# Nanobody design against a Capnocytophaga transcriptional regulator

The target was a helix-turn-helix transcriptional regulator from Capnocytophaga.

Target sequence: MGNLIQRATKKSEKILVKLRQLREEKRYNRETIAEFLNMDTSTYTRIENGQSHLRMDTFFAITEILGVSPISLFVEEEPYTFII

Starting nanobody, numbered sequentially along the chain: EVQLVESGGGVVQPGGSLRLSCAASGFTSDIYNMYWYRQAAGIERELIAAIASSGATLYVDSVKGRFTISRDNSENTMYLQMNSLRAEDTGLYYCARQDLSGSGFLYDFLSFLSWGQGTLVTVSS

The predicted pose of the binder on its target:
């Protein structure tokens, strides 16, 4: 059984997967996103890959750039939850 | 205090073109991003195009290939060239400026956006 921090980390990793998927669906490259965030591409890449922390201000800026509601990123995939 | 004034809106037939301008004054920073937002009746304001201080651009899918954002730093003016206009492009168009001199929590990002009053674009159908 994971501890509280470990469970919270897994939820944040799911948000990063969704952000990456949205960026790819819109065909934005990481260089473009990083530029609007005033950061190096390598810094953005580490955030997107979970190798650096996603700050909340960075999260909200990314959702604005992607044109999505921040709330939509917190919804989990329901099918696996309902199989039990 | 940064002031933004949009102009160039009007009534146009489907397939027509308009060029919007956003003139800015009162800045204290040379490093900033500029944005165009659109608001249709009953809908939240949505980002449609952006230009970074470097000149890099970003467009939402619904305008990609039809709209071109540009900036003239010597005149402190941003433009949106809108071609092949459709009825669904009707709305109030706002420019926004983001000062990149600060960072912080959510309120820092939102509080660094300066907004214009909007210019109305109507595409008759």
């Amino acid at each position: 059984m994971g501890n509280l921090i470990q469970r919270a980390t897994k939820k944040s990793e799911k948000i990063l997967v969704k952000l990456r998927q949205l960026r790819e669906e819109k065909r934005y490259n990481r260089e473009t996103i990083a530029e609007f965030l005033n950061m190096d591409t390598s810094t953005y890449t580490r955030i997107e890959n979970g190798q650096s922390h996603l700050r909340m201000d960075t999260f909200f800026a990314i959702t604005e750039i992607l044109g999505v509601s921040p709330i939509s990123l917190f919804v989990e995939e329901e099918p696996y939850t309902f199989i039990i | 205090e940064v002031q933004l004034v949009e102009s160039g809106g009007g009534v146009v037939q489907p397939g027509g073109s308009l060029r919007l301008s956003c003139a800015a004054s009162g800045f204290t920073s040379d490093i900033y991003n500029m944005y165009w937002y659109r608001q249709a009746a009953g809908i939240e304001r949505e980002l449609i195009a952006a230009i970074a201080s470097s000149g890099a651009t970003l467009y939402v899918d619904s305008v990609k290939g039809r709209f071109t954002i540009s900036r003239d730093n010597s005149e402190n003016t941003m433009y949106l060239q809108m071609n092949s206009l459709r009825a669904e492009d009707t709305g109030l168009y706002y420019c926004a400026r983001q000062d990149l001199s600060g960072s912080g929590f959510l309120y820092d990002f939102l509080s660094f956006l300066s907004w214009g009053q909007g210019t109305l674009v109507t595409v008759s159908s």

All structures and binding effects described here, however plausible, were computed rather than measured.

## 1. G104Y/F109I

Both replacements lay in the binder's CDR3, where G104 had no stable contact and F109 rested against target A61 and E64. The variant was predicted to bind about as strongly as the starting design, which remained the running best. Y104 found no partner, while I109 touched target L37. Binder L47 reached target E64, and binder D61 formed a salt bridge with target K26, so gains may have offset losses.

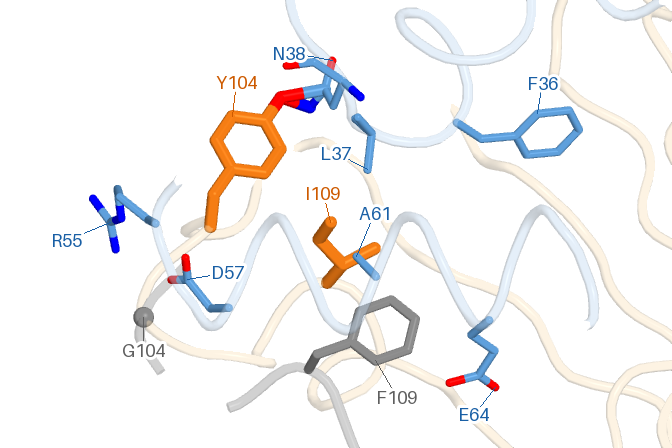
G104Y/F109I near target L37, A61 and E64, with old side chains gray, new ones orange and target residues blue. Throughout, dashed lines are the polar contacts of just the one model drawn; the discussion ignores those that don't recur across predictions.

## 2. A50P/S54N

In CDR2, A50 lay against target F36, and S54 hydrogen-bonded to target E35. With these replacements, the complex was expected to be less stable. No reliable binding arrangement emerged. Proline may have distorted the strand beside target F36, or asparagine may have fitted the serine's site poorly.

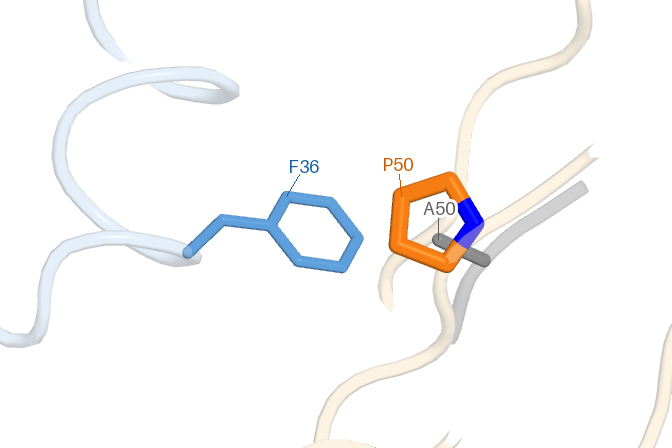
Superimposed view of A50P beside target F36.

## 3. N33T/S54G/G104D

N33, in CDR1, touched target F36 and hydrogen-bonded to its backbone. Binder S54 bonded to target E35, while G104 had no lasting partner. When the replacements were applied, predicted binding weakened. The binder could not be placed with confidence. Glycine lacks serine's hydroxyl, and threonine may have been too short to replace asparagine's bond.

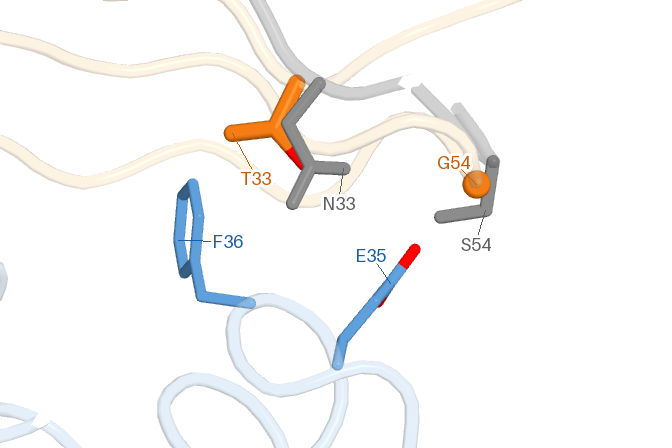
N33T/S54G with target E35 and F36.

## 4. N33Q/A52L/T57K

Binder N33 bonded to target F36. In CDR2, A52 sat against target E35 and F36, and T57 grazed target T32 and F36. Once all three were lengthened, the nanobody became a weaker binder in the prediction. Its position was uncertain, perhaps because the larger side chains crowded the target's aromatic ring.

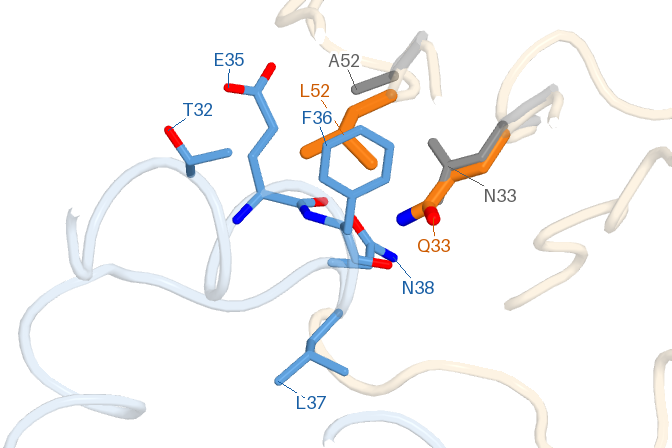
Superimposed view of N33Q/A52L around target E35 and F36.

## 5. L58Y/G104S/F105G

L58, in CDR2, contacted target Y28, T32 and F36. In CDR3, F105 brushed target D57 and G104 made no steady contact. Predicted affinity was compromised, and no dependable complex was obtained. Tyrosine may have been too bulky for the leucine's site, although the CDR3 replacements could also have mattered.

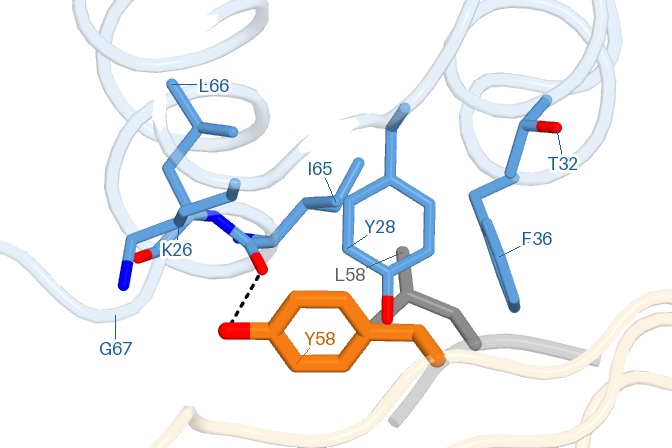
L58Y among target Y28, T32, F36 and I65.

## 6. N33V/A52Y/G104Y

Binder N33 and A52 both touched target F36, whereas G104 had no regular partner. This variant was computed to bind more weakly than the running best, with no clear binding mode. Valine cannot form a side-chain hydrogen bond, and tyrosine probably needed more room than the alanine's site offered.

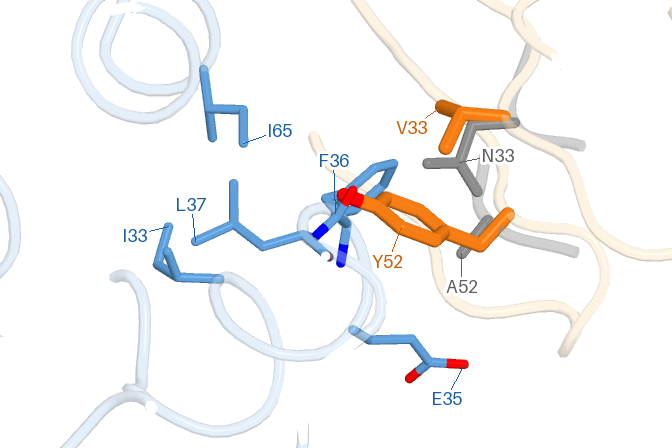
Superimposed view of N33V/A52Y near target E35, F36 and L37.

## 7. N33M/F109Y

Binder N33 bonded to the backbone of target F36, and binder F109 leaned on target A61 and E64. With both replaced, the modelled complex was less stable and its geometry uncertain. Every variant replacing N33 so far had fared worse, suggesting a role for its short amide, though it was never changed alone.

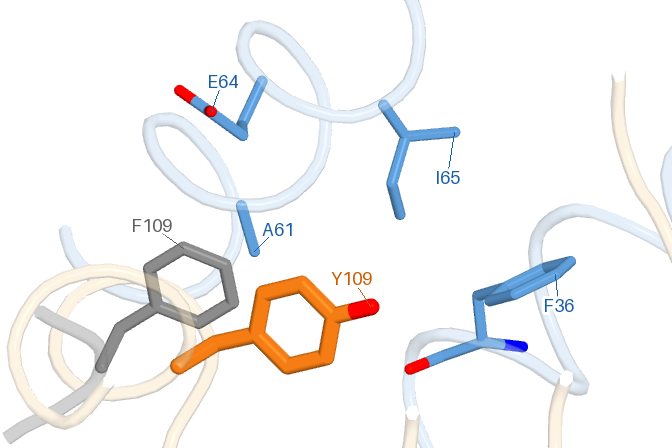
Superimposed view of F109Y near target A61, E64 and I65.

## 8. L58I/Y107G

Binder L58 lay against target Y28, T32 and F36, while Y107 in CDR3 had no persistent contact. When the pair was applied, predicted binding strengthened, and this variant became the running best.

I58 kept target Y28 and F36 and exchanged T32 for I65, and G107 lightly touched target D57. Binder L47 gained target E64, and binder D61 paired with target K26, but both contacts had appeared in variant 1 without net benefit. Isoleucine's branching may have suited the hydrophobic patch, or glycine may have freed CDR3.

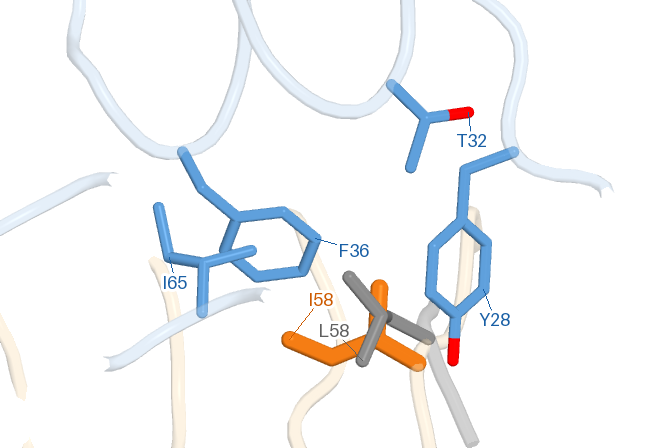
L58I with target Y28, T32, F36 and I65.

## 9. A52L/I58L/G107Y

Binder A52 touched target E35 and F36, I58 met target Y28, F36 and I65, and G107 grazed target D57. Once these were replaced, the nanobody was predicted to be a far weaker binder and could not be reliably positioned. It amounted to the starting design plus A52L. Since that design had a defined interface, the result pointed to limited room at position 52.

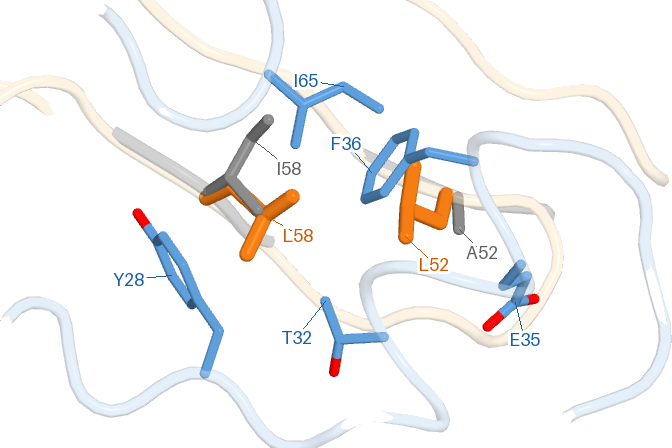
Superimposed view of A52L/I58L near target Y28, E35, F36 and I65.

## 10. S54H/I58Y

Binder S54 held target E35 through both backbone and side chain, and I58 occupied the hydrophobic patch. Predicted affinity was severely compromised, with no trustworthy arrangement of the chains. Either ring may have overfilled its site, echoing the tyrosine at position 58 in variant 5.

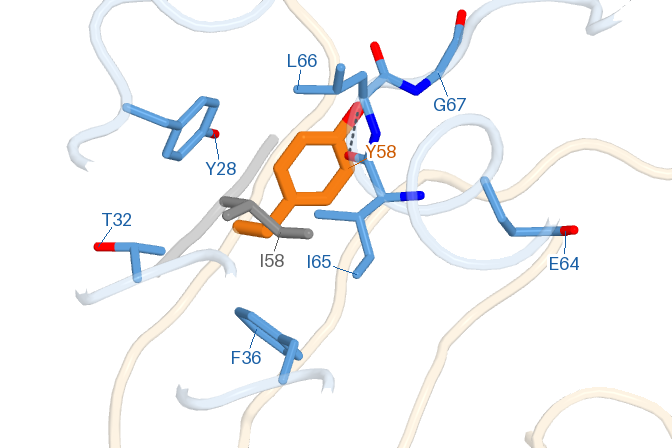
I58Y among target Y28, T32, F36 and I65.

## 11. A56S/Y59F

In CDR2, A56 skimmed target T32, E35 and F36, and the backbone of Y59 bonded to target Y28. The variant was predicted to bind about as strongly as the running best and was not kept. S56 added a hydrogen bond to target E35, perhaps worth little in competition with water. F59 preserved the backbone bond.

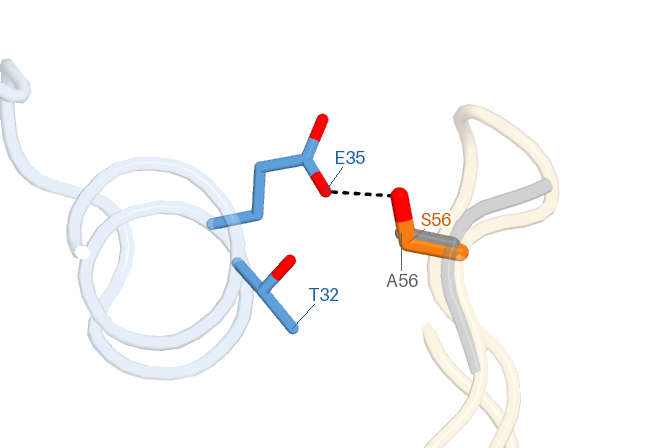
A56S beside target T32 and E35.

## 12. I51Q/Y59D

I51, in CDR2, only just reached target F36, while Y59 made its backbone bond to target Y28. With these replacements, the complex was expected to be about as stable as before, so the running best stood. Both contacts survived, suggesting that neither depended much on the binder's side chain.

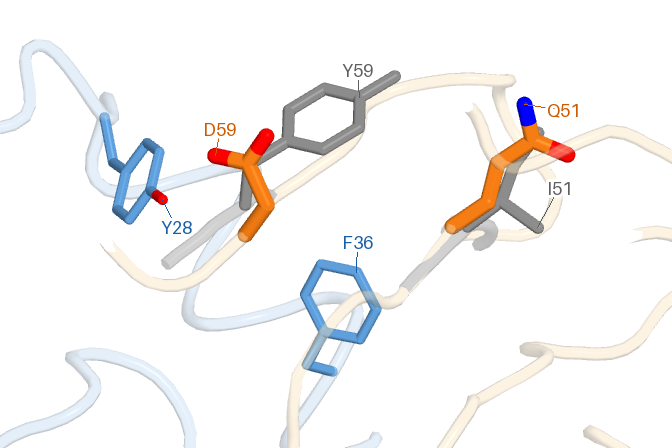
I51Q/Y59D with target Y28 and F36.

## 13. Y35I/A52Y

Y35 in CDR1 and A52 in CDR2 both pressed against target F36, with A52 also meeting target E35. When the pair was applied, predicted binding weakened greatly, and no convincing complex formed. Removing one aromatic neighbour and adding another in a tight spot probably spoiled the pocket for target F36.

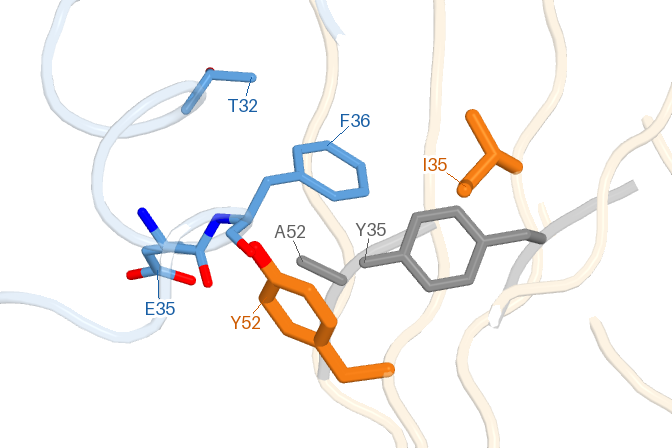
Y35I/A52Y around target T32, E35 and F36.

## 14. Y35W/F109K

Binder Y35 contacted target F36, and F109 now rested on target A61. Once the replacements were introduced, the nanobody became a tighter binder in the prediction, and both were carried forward.

W35 spanned target F36 and I65, and binder Q98 gained a hydrogen bond to the backbone of target F36. K109 had no stable contact. The broader indole ring plausibly covered the hydrophobic surface better, although its effect was not separated from the lysine's.

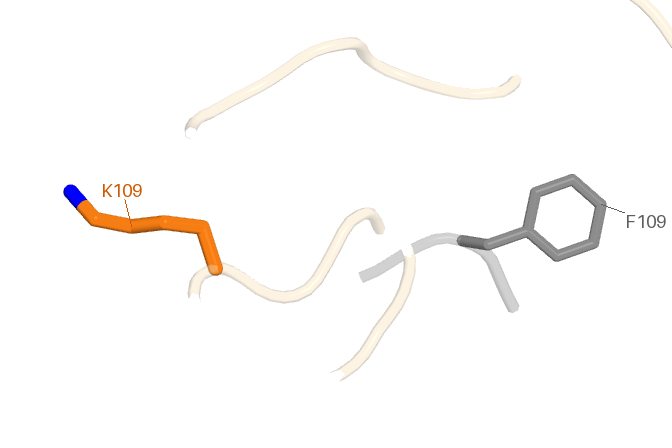
Superimposed view of F109K, with no target residue near enough to draw.

## 15. S53V/F105P/D108G

S53 in CDR2 brushed target E35. In CDR3, F105 lay on target A61, and D108 had no steady partner. Predicted affinity was improved, making this the running best.

P105 gave up its contact, but the G108 backbone hydrogen-bonded to the backbones of target L37 and T58 and to the T58 side chain. The backbones of binder V53 and L100 bonded to target E35 and N38, respectively, and binder K64 bonded to the backbone of target K26. Glycine, perhaps helped by proline, may have let CDR3 approach more closely.

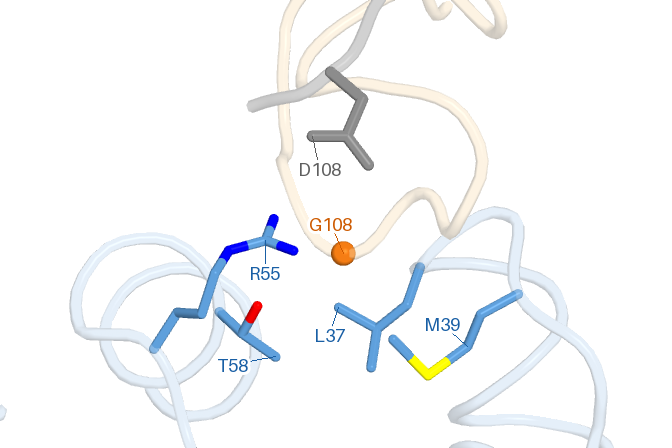
Superimposed view of D108G with target L37, M39, R55 and T58.

## 16. V53K/T57F/G108M

Binder V53 bonded to target E35, T57 grazed target Y28, and G108 bonded to target L37 and T58. This variant was computed to bind more weakly than the running best. K53 and F57 made only glancing contacts, M108 made no lasting ones, and binder L47 lost target E64. A side chain at 108 likely obstructed the close backbone approach.

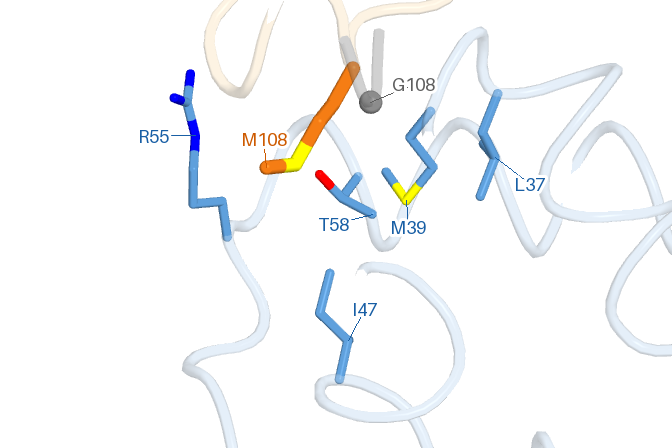
G108M near target L37, M39, R55 and T58.

## 17. W35Y/V53H/G108L

Binder W35 lay against target F36, while V53 bonded to target E35 and G108 to target L37 and T58. With all three replaced, the complex was expected to be far less stable. Y35 still touched target F36, but the bonds from 53 and 108 vanished, and binder L110 left target A61 and E64. Leucine may have displaced CDR3, with the smaller ring at 35 possibly adding to the cost.

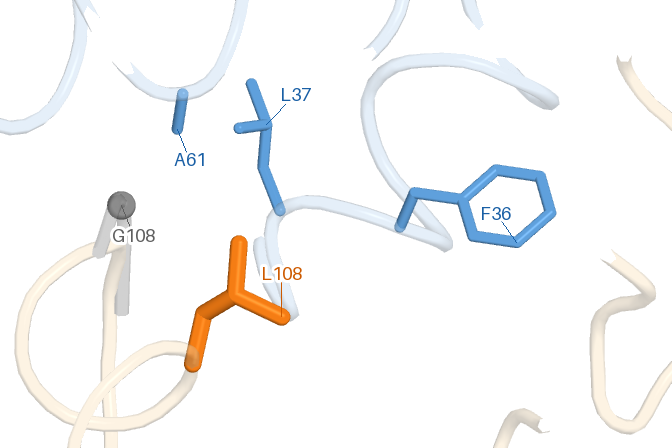
Superimposed view of G108L near target F36, L37 and A61.

## 18. I58L/G107D/L110M

Binder I58 contacted target Y28, F36 and I65. In CDR3, the G107 backbone bonded to target R55, and L110 covered target A61 and E64. When the replacements were applied, predicted binding weakened. L58 kept the same partners, but D107 merely brushed target L37, and M110 retained only target E64. Binder G108 and K64 lost their bonds to the backbones of target T58 and K26, respectively. A disturbed CDR3 seemed the likeliest cause.

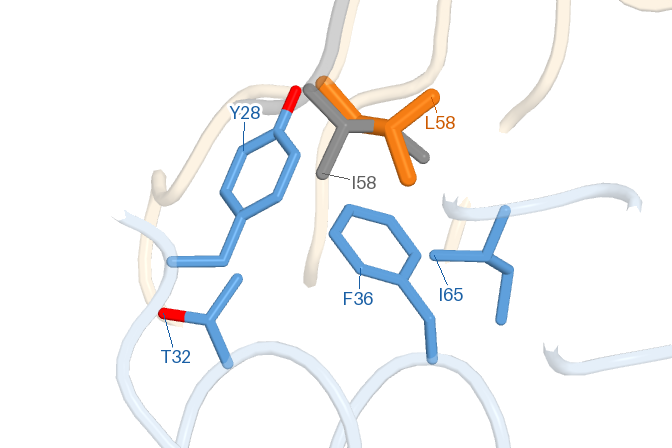
I58L with target Y28, T32, F36 and I65.

## 19. N33Q/A50L/I51M

Binder N33 and A50 flanked target F36, which I51 grazed, and N33 now bonded to the backbone of target E35. Predicted affinity was severely compromised. All three new residues still reached target F36, and Q33 bonded to its backbone instead. However, binder W35 lost that ring, I58 shifted from target I65 to T32, and binder D61 lost its salt bridge. The added bulk probably wedged the pocket apart.

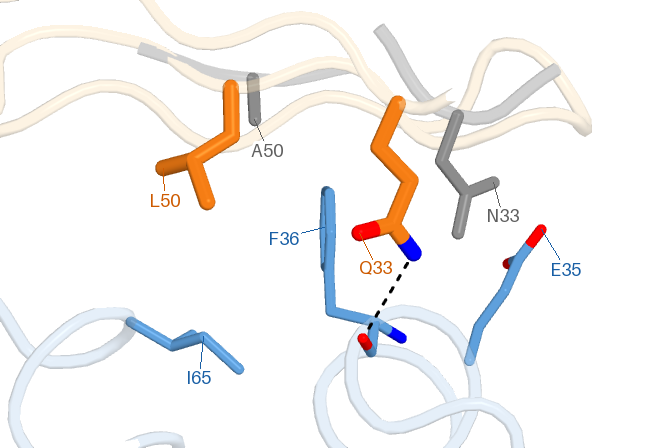
N33Q/A50L around target E35, F36 and I65.

## What this target wants from a binder

The overall best was variant 15, carrying Y35W/S53V/L58I/F105P/Y107G/D108G/F109K. It was predicted to bind far better than the start, with moderate confidence in the modelled interface.

Final sequence: EVQLVESGGGVVQPGGSLRLSCAASGFTSDIYNMWWYRQAAGIERELIAAIAVSGATIYVDSVKGRFTISRDNSENTMYLQMNSLRAEDTGLYYCARQDLSGSGPLGGKLSFLSWGQGTLVTVSS

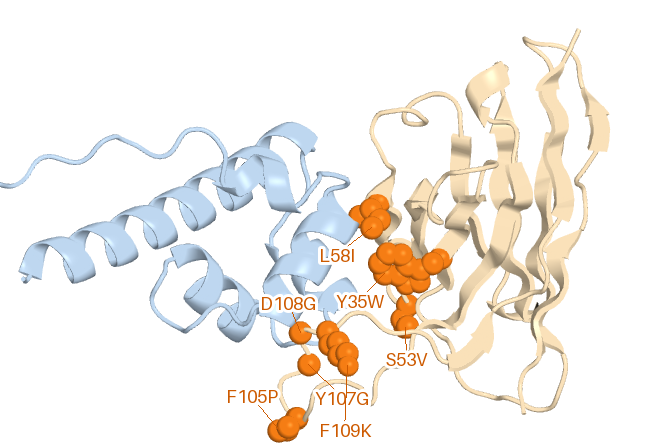
The final complex, with the target pale blue, the binder pale orange and side chains differing from the start as orange spheres.

The predictions favored a snug pocket around target F36, built from a short amide at binder position 33, tryptophan at 35, alanines at 50 and 52, and isoleucine at 58, which also reached target Y28 and I65. Polar contacts surrounded it: binder S54 with target E35, binder Y37 with target E64, and binder D61 and K64 with target K26.

In CDR3, they favored glycines at 107 and 108 for backbone bonds to target R55, L37 and T58, and leucine at 110 against target A61 and E64. Binder positions 51, 56, 59 and 109 tolerated some change. Although replacements came in groups, leaving individual contributions inferred, the predictions argued against replacing N33 or S54, enlarging 50 or 52, placing tyrosine at 58, or adding bulk at 107 and 108.